# An antibody Fv against an AsnC/Lrp ligand-binding domain

The target is an AsnC/Lrp ligand-binding domain protein from the TACK group of archaea: MILVSACVLIRTSHGKFKEAVERIQQIKGVARVFPVLGRYDAVADVECPSISELGSTVVRISRLAGVVFTETLVEVQKQE

The starting binder is an antibody Fv: VH: QVQLVQSGAEVKKPGASVKVSCKGSGYDFTSKQIHWVRQAPGQRLEWIGEISPLFGTARYNQKFKGRVTLTVDISASTAYMELSSLRSEDTAVYYCARLYGTYYPTFIWGQGTLVTVSS VL: DVVMTQSPLSLPVTPGEPASISCRSSQSLVDSFGDTDLNWYLQKPGQSPQLLIYGVSNRASGVPDRFSGSGSGTDFTLKISRVEAEDVGVYYCMQWLDGRMTFGQGTKVEIK

The two are predicted to dock like this:
Amino acid sequence: MILVSACVLIRTSHGKFKEAVERIQQIKGVARVFPVLGRYDAVADVECPSISELGSTVVRISRLAGVVFTETLVEVQKQE
Amino acid sequence: QVQLVQSGAEVKKPGASVKVSCKGSGYDFTSKQIHWVRQAPGQRLEWIGEISPLFGTARYNQKFKGRVTLTVDISASTAYMELSSLRSEDTAVYYCARLYGTYYPTFIWGQGTLVTVSS
Amino acid sequence: DVVMTQSPLSLPVTPGEPASISCRSSQSLVDSFGDTDLNWYLQKPGQSPQLLIYGVSNRASGVPDRFSGSGSGTDFTLKISRVEAEDVGVYYCMQWLDGRMTFGQGTKVEIK
Repeated sequence: MILVSACVLIRTSHGKFKEAVERIQQIKGVARVFPVLGRYDAVADVECPSISELGSTVVRISRLAGVVFTETLVEVQKQE
Repeated sequence: QVQLVQSGAEVKKPGASVKVSCKGSGYDFTSKQIHWVRQAPGQRLEWIGEISPLFGTARYNQKFKGRVTLTVDISASTAYMELSSLRSEDTAVYYCARLYGTYYPTFIWGQGTLVTVSS
Repeated sequence: DVVMTQSPLSLPVTPGEPASISCRSSQSLVDSFGDTDLNWYLQKPGQSPQLLIYGVSNRASGVPDRFSGSGSGTDFTLKISRVEAEDVGVYYCMQWLDGRMTFGQGTKVEIK
């Protein structure tokens, strides 16, 4: 199985931060979500079997109530 | 290994309170909510509530509203469920559970804690 | 709140026979992306529940081919093509579309 890893940078609207993060934590493909300081409010680590499923996970995050903007950074696979 | 280890069995009288602990190991304790579920003898699994260790935010089944309190101690990687004003019908095995793996809705369950409320 | 209703509640079987368990939800389990959040668990005697089927029809890792799931919307079925002695236990349908774990009443499968 090919495992695709990414991090998703998440901007939430005022008053929706905790609710959105709690929903994101339970979305399939999301390994963890943690708060950050800066331009974004949270980062999600995402692990999926394929690019197609990664796209689905990202869309699920981006469509949640309270999620204003996302940016996805896909991990470049390392060869050992 | 991801593990949830719960406190031992308890015997309580009606009207008392019980506090069950659930210690997590092998993962980032704040990464996932801890769910609490009970099963009375011969009865269905019943969701009690969940807590986000990240924020300490709890959500409860309305059936238990006012009697259950969920808390966490992040430094100890431990979640707690306290149920007050115990009744005989609260006799059950109480489980904690958290989502395991990222893509499938698989839960890792604690071993369960039997709470017996004797009249 | 979602209500999950299973039938039958008791299912005595002879080893090698098929078994069929139905689950009905009080509202659609289809999410806004078209995926259906209906899962099946087996609780063997003295054990915590273990995932069998997720998303209606997908077998969890290590689950034998004799287990299959089907259904849509509000009506779902778990089938065991040939029941084995190790399949004894209580089977639950479960949804958590709203973040709450809601289980059916359970179907006790036992050898007669």

Numbering is sequential along each chain. Binder residues carry HC or LC for the heavy or light chain, and residues without a prefix belong to the target. Every structure and outcome here is computed, and none is measured.

The site centres on a helix bearing Glu22, Gln25 and Gln26, and the loop that follows it through Lys28 and Gly29. CDR-H1 and CDR-H2 lie along the helix, while CDR-H3 covers that loop and a neighbouring one at Pro49. CDR-L1 meets a second helix around Arg60.

## The Lys28 loop and the Arg60 helix

The first candidate combines HC Y103F and HC P105Q, and predicted affinity improves. Without its hydroxyl, the ring at HC 103 still lies against Lys28, Gly29, Cys48, Pro49 and Glu53. HC Gln105 reaches Lys28, whereas the proline had no lasting contact, although HC Thr102 loses its hydrogen bond to the Glu47 backbone. Glutamine's longer reach may explain the gain, but the mutations are not tested apart. Both enter the working design, the best so far and the base for the next candidate.

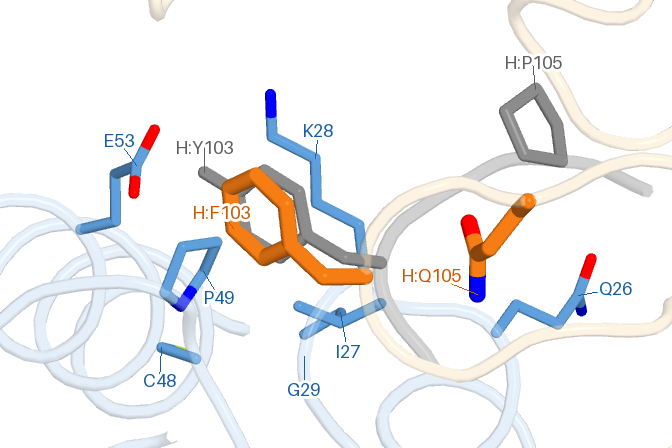
HC Y103F and HC P105Q near Lys28, Gly29 and Pro49, with old side chains gray, new ones orange and target residues blue. These views use one predicted model apiece and draw its polar contacts as dashes; the text counts only contacts that most of the models share.

HC Q33P, HC F103I and LC F33D together are predicted to leave the Fv binding far less tightly. Proline cannot supply the hydrogen bond that HC Gln33 gave to the Glu22 backbone, and HC Ile103 no longer touches Lys28 or Glu53. LC Asp33 trades the ring's broad contact with Val59, Arg60 and Arg63 for a salt bridge to Arg60. Since LC Asp31 loses its own bridge there, the added charge seems only to replace an existing partner. None is kept.

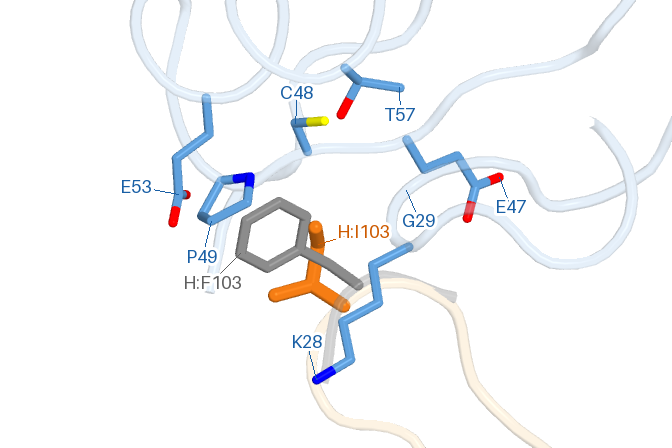
HC F103I beside the target's Lys28, Gly29, Cys48, Pro49 and Glu53.

LC S32E is likely a wash for predicted binding. Neither serine nor glutamate engages the target consistently, so the added charge apparently finds no partner. The working design keeps serine.

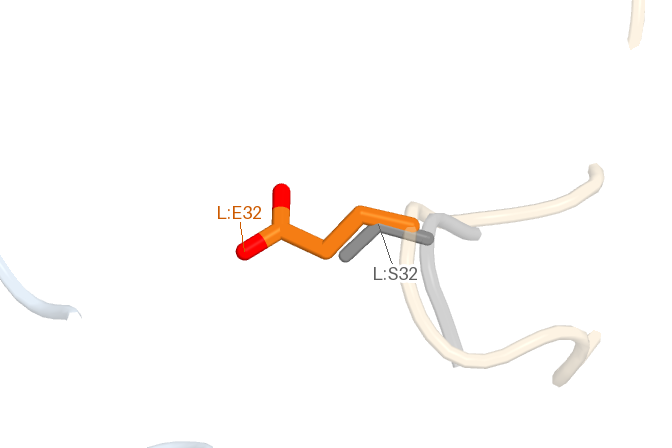
LC S32E, with no target residue near enough to draw.

## Gln26 and the patches on either side

My expectation from the models is that LC W96F with LC G99L weakens binding. Neither ring at LC 96 holds a contact here, while LC Leu99 presses against Gln26, which the glycine only grazed. HC Thr57 gains a hydrogen bond to Lys18, but HC Phe55 leaves Pro35, HC Phe103 leaves Gly29, and the bridge from LC Asp31 to Arg60 breaks. Such scattered changes suggest that the whole Fv shifts. The pair is dropped.

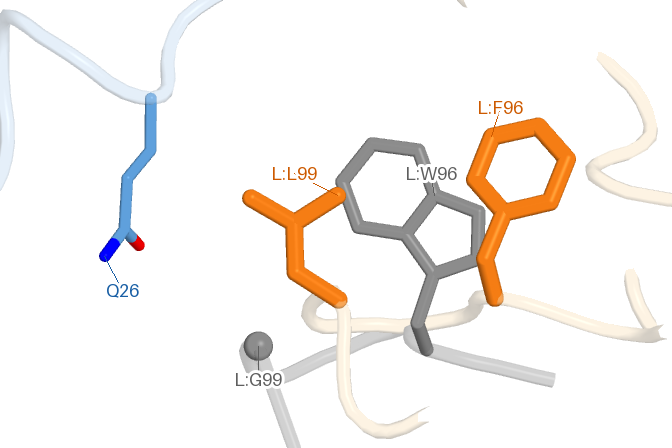
LC G99L and LC W96F with the target's Gln26.

HC F55I and HC F103Q, placed in the working design, shift predicted binding unfavorably. HC Phe55 spanned Phe17, Lys18, Val21, Glu22 and Pro35, but isoleucine reaches only Lys18 and Val21. HC Gln103 retains only Pro49. Gains elsewhere, including a salt bridge from HC Arg59 to Glu22, apparently cannot replace the surface that the flat rings covered. Both phenylalanines stay.

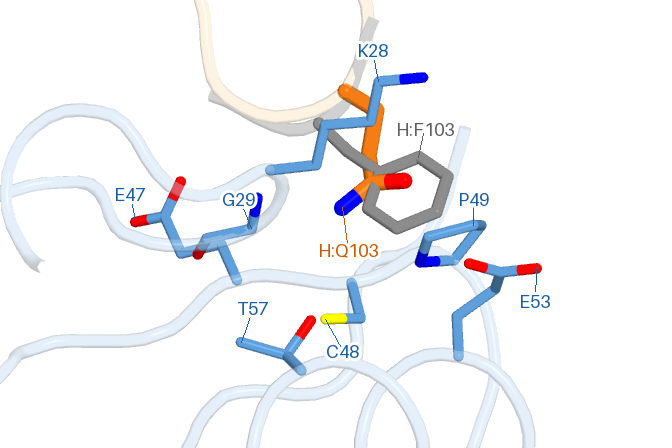
HC F103Q with the target's Lys28, Gly29, Cys48, Pro49 and Glu53.

The candidate carrying HC S31D, HC F103Y and LC W96F is modelled as an improved binder. HC Asp31 keeps the serine's backbone hydrogen bond to Gln25 and adds a salt bridge to Arg32. The restored HC Tyr103 covers the same patch as phenylalanine. LC Phe96 now touches Gln26, which also gains hydrogen bonds from HC His35 and HC Glu50. Charge pairing and a closer fit around Gln26 are both plausible causes, and all three mutations are carried forward.

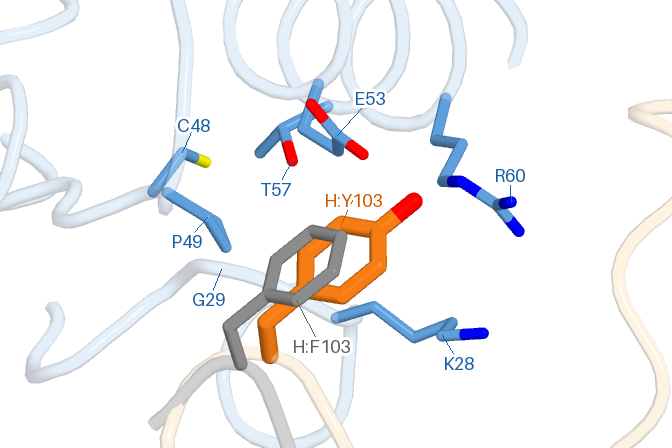
HC F103Y among the target's Lys28, Gly29, Cys48, Pro49 and Glu53.

Next comes LC G99L alone, and predicted affinity falls sharply. Leucine again contacts Gln26 where glycine left room, but HC His35 loses its hydrogen bond to that residue. HC Gln33 also stops resting against Gln25, and LC Asp31 parts from Arg60. I infer that nonpolar bulk here disturbs the polar network around Gln26, so the new contact costs more than it brings. Glycine stays.

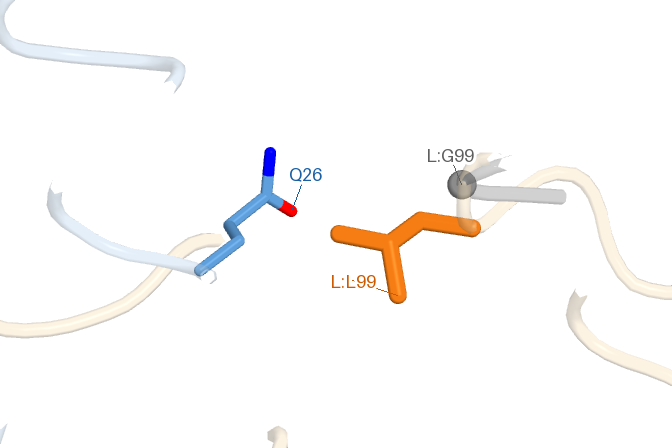
LC G99L beside the target's Gln26.

## CDR-H3 and the first loop of each chain

HC Q33P, HC Y103I and HC Q105G are expected to leave the Fv binding much less tightly. HC Pro33 still touches Gln25 and Gln26 but forfeits the hydrogen bonds to Gln25 and the Glu22 backbone. HC Ile103 comes away from the tyrosine's entire patch. HC Gly105 gives up both Lys28 and a hydrogen bond to the Gln26 backbone. Any of these losses could matter, and the working design is unchanged.

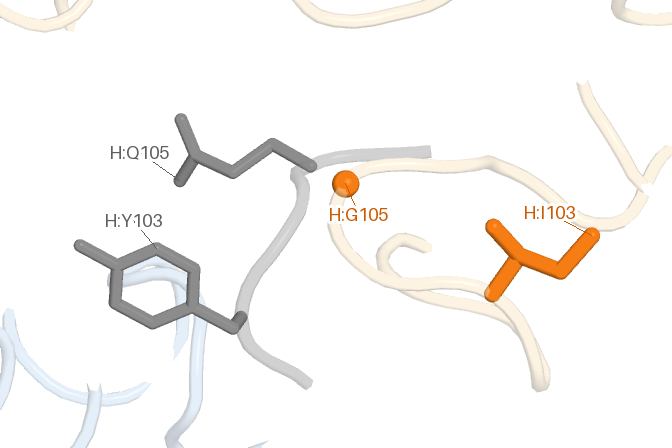
HC Y103I and HC Q105G, with the old binder overlaid on the new pose and no target residue near enough to draw.

The combination of HC D31Y, HC T102S and LC F96Y is likely a setback for computed affinity. HC Tyr31 lies against Arg32 and Phe34 but lacks the charge for a salt bridge, and several CDR-H1 hydrogen bonds to the helix disappear. HC Ser102 keeps the backbone bond to Gly29 and adds a hydrogen bond to the Glu47 backbone, while LC Tyr96 loses Gln26. The larger residue at HC 31 may unseat its loop. None of these is retained.

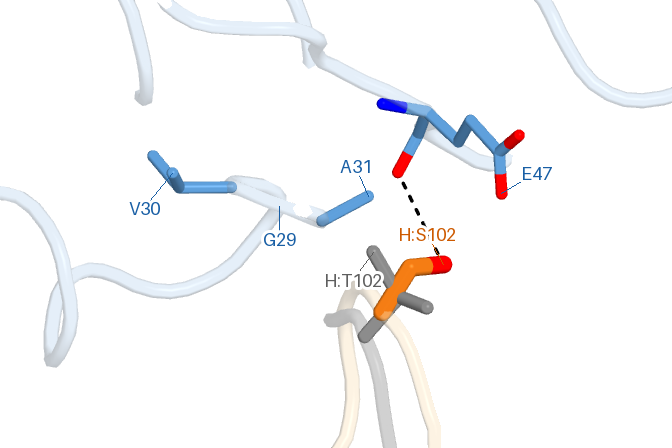
HC T102S alongside the target's Gly29, Val30, Ala31 and Glu47.

My reading of the prediction is that LC V30D leaves binding about unchanged. Neither valine nor aspartate has a stable partner on the target, and a distant new contact between HC Thr102 and the target's Val30 brings no evident benefit. The mutation is not adopted.

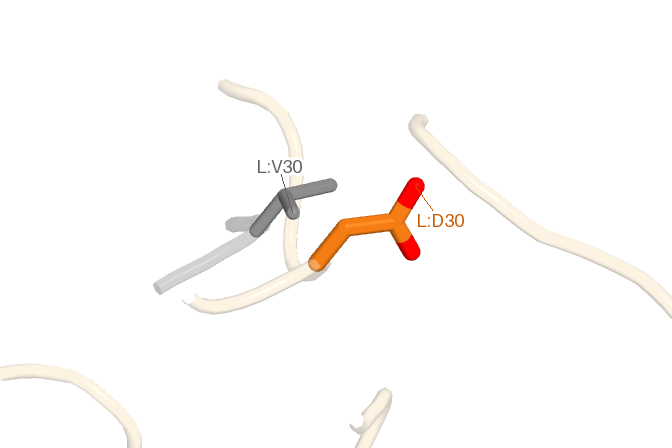
LC V30D, with no target residue close enough to appear.

## Along CDR-H3

HC Y100T, placed in the working design, shifts predicted binding favorably. Neither residue makes a lasting contact, so the effect is presumably indirect, with the smaller, branched threonine letting the loop settle differently. HC Gly101 gains a backbone-to-backbone hydrogen bond with Val30, HC Tyr103 hydrogen-bonds to Ser56, and HC Tyr104 meets Pro49. These seem to outweigh the loss of HC Thr102's packing against Gly29 and Ala31 and of HC Ser52's bond to Gln25. The mutation joins the working design.

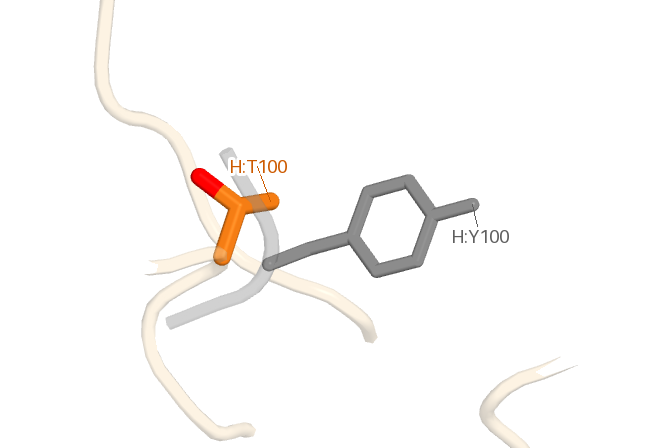
HC Y100T, with no target residue in drawing range.

The HC L99F candidate is modelled as a badly compromised binder. Leucine touched Gln26, and phenylalanine extends to Ile27 and Lys28 as well. However, the backbone bonds from HC Gly101 to Val30 and from HC Thr102 to Gly29 both break, and HC Arg59 ends up near the like-charged Arg23. The ring probably props CDR-H3 away from the target's loop, where backbone pairing needs a close approach. Leucine stays.

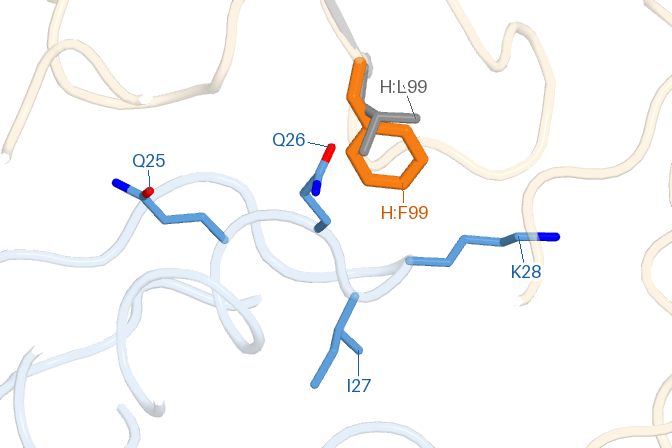
HC L99F with the target's Gln25, Gln26, Ile27 and Lys28.

With HC L99V, HC Y103N and LC S32E, computed affinity worsens greatly. The shorter HC Val99 only brushes Gln25 and Gln26. HC Asn103 keeps Pro49 and hydrogen-bonds to Glu53 but abandons the rest of the tyrosine's patch, while HC Tyr104 loses Pro49 and Glu53. LC Glu32 again finds no partner and was neutral alone, so I suspect the heavy-chain mutations. All are discarded.

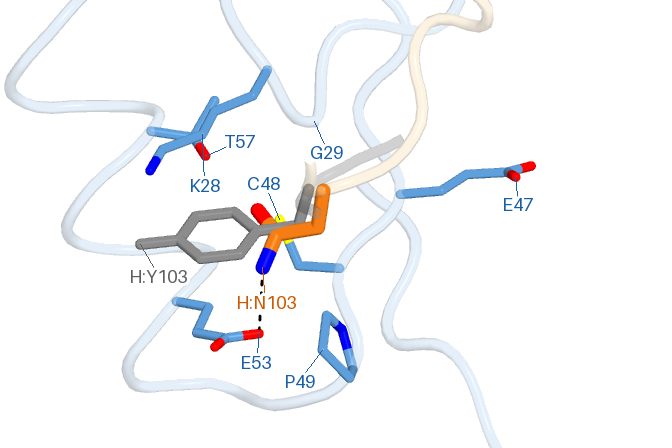
HC Y103N near the target's Lys28, Gly29, Pro49 and Glu53.

HC D31S with HC T102P probably leaves the modelled Fv binding less tightly. HC Ser31 still touches Arg32 but loses the salt bridge and the bond to Gln25. Proline, which has no amide hydrogen and restricts the backbone, loses the pairing with Gly29 and meets Met1 and Leu3 instead. The adjacent bond from HC Gly101 to Val30 goes too. Neither mutation is kept.

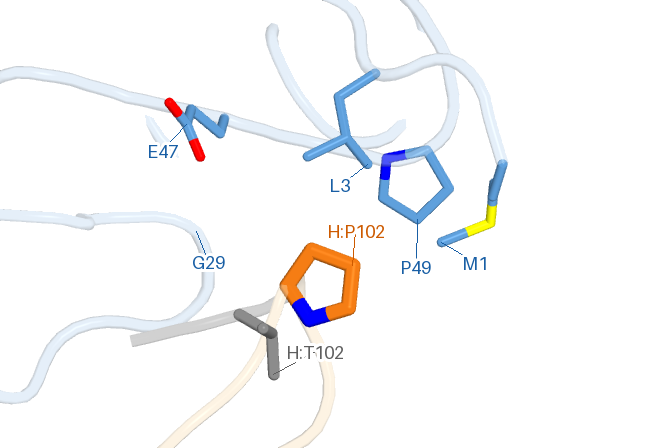
HC T102P with the target's Met1, Leu3, Gly29, Glu47 and Pro49.

The set of HC R59Q, HC L99S and HC Y104L is likely a large setback for predicted binding. HC 59 has no persistent contact before or after, but HC Ser99 loses Gln26, and HC Leu104 loses both Pro49 and the tyrosine's hydrogen bond to Glu53. The bonds from HC His35 to Gln26 and from HC Tyr103 to Ser56 also vanish, suggesting that the replaced side chains helped position their neighbours. The working design stands.

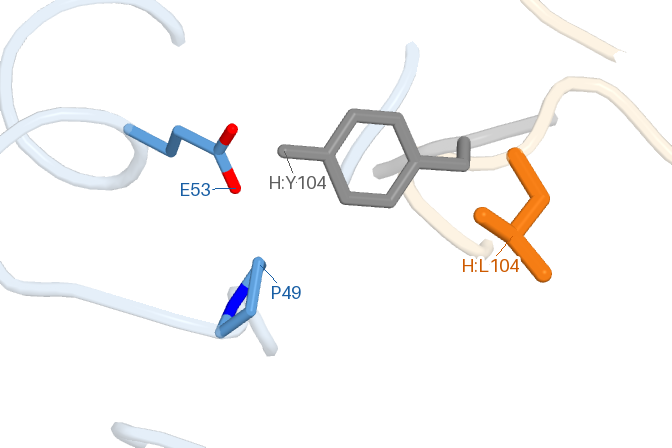
HC Y104L near the target's Pro49 and Glu53.

## The whole interface

The best design carries HC S31D, HC Y100T, HC P105Q and LC W96F. It is predicted to bind far better than the start, with a confidently modelled interface.

Its sequence is: VH: QVQLVQSGAEVKKPGASVKVSCKGSGYDFTDKQIHWVRQAPGQRLEWIGEISPLFGTARYNQKFKGRVTLTVDISASTAYMELSSLRSEDTAVYYCARLTGTYYQTFIWGQGTLVTVSS VL: DVVMTQSPLSLPVTPGEPASISCRSSQSLVDSFGDTDLNWYLQKPGQSPQLLIYGVSNRASGVPDRFSGSGSGTDFTLKISRVEAEDVGVYYCMQFLDGRMTFGQGTKVEIK

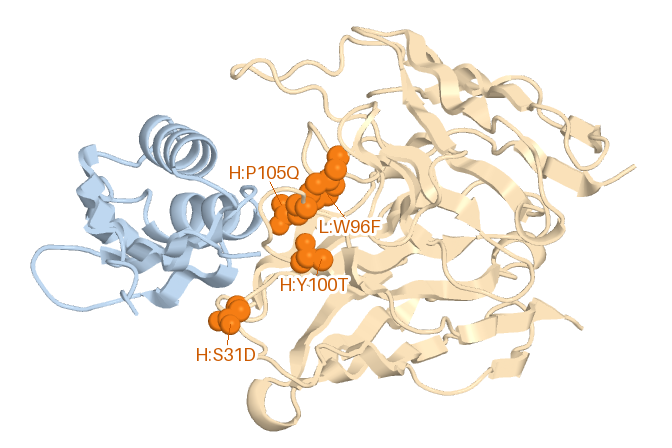
The final complex, with the target pale blue, the binder pale orange and side chains that differ from the start as orange spheres.

Along the Gln26 helix, the predictions favor hydrogen-bonding side chains at HC Lys32, HC Gln33, HC His35 and HC Thr57, with HC Phe55 and LC Phe96 providing aromatic cover. They favor acids facing the target's basic residues: HC Asp31 at Arg32, LC Asp31 at Arg60, and LC Asp35 at Lys28 and Arg60. The better designs also keep phenylalanine or tyrosine at HC 103, tyrosine at HC 104, glutamine at HC 105 and phenylalanine at LC 33. These preferences rest on contacts and combined mutations, so their individual weights are uncertain.

The single mutations give firmer guidance, favoring threonine over tyrosine at HC 100, leucine over phenylalanine at HC 99, and glycine over leucine at LC 99. The models point toward a CDR-H3 that pairs its backbone with Gly29 and Val30, and away from extra bulk around Gln26 or prolines in place of hydrogen-bonding residues. Acids added at LC 30 or LC 32, where they meet no partner, bring no predicted gain.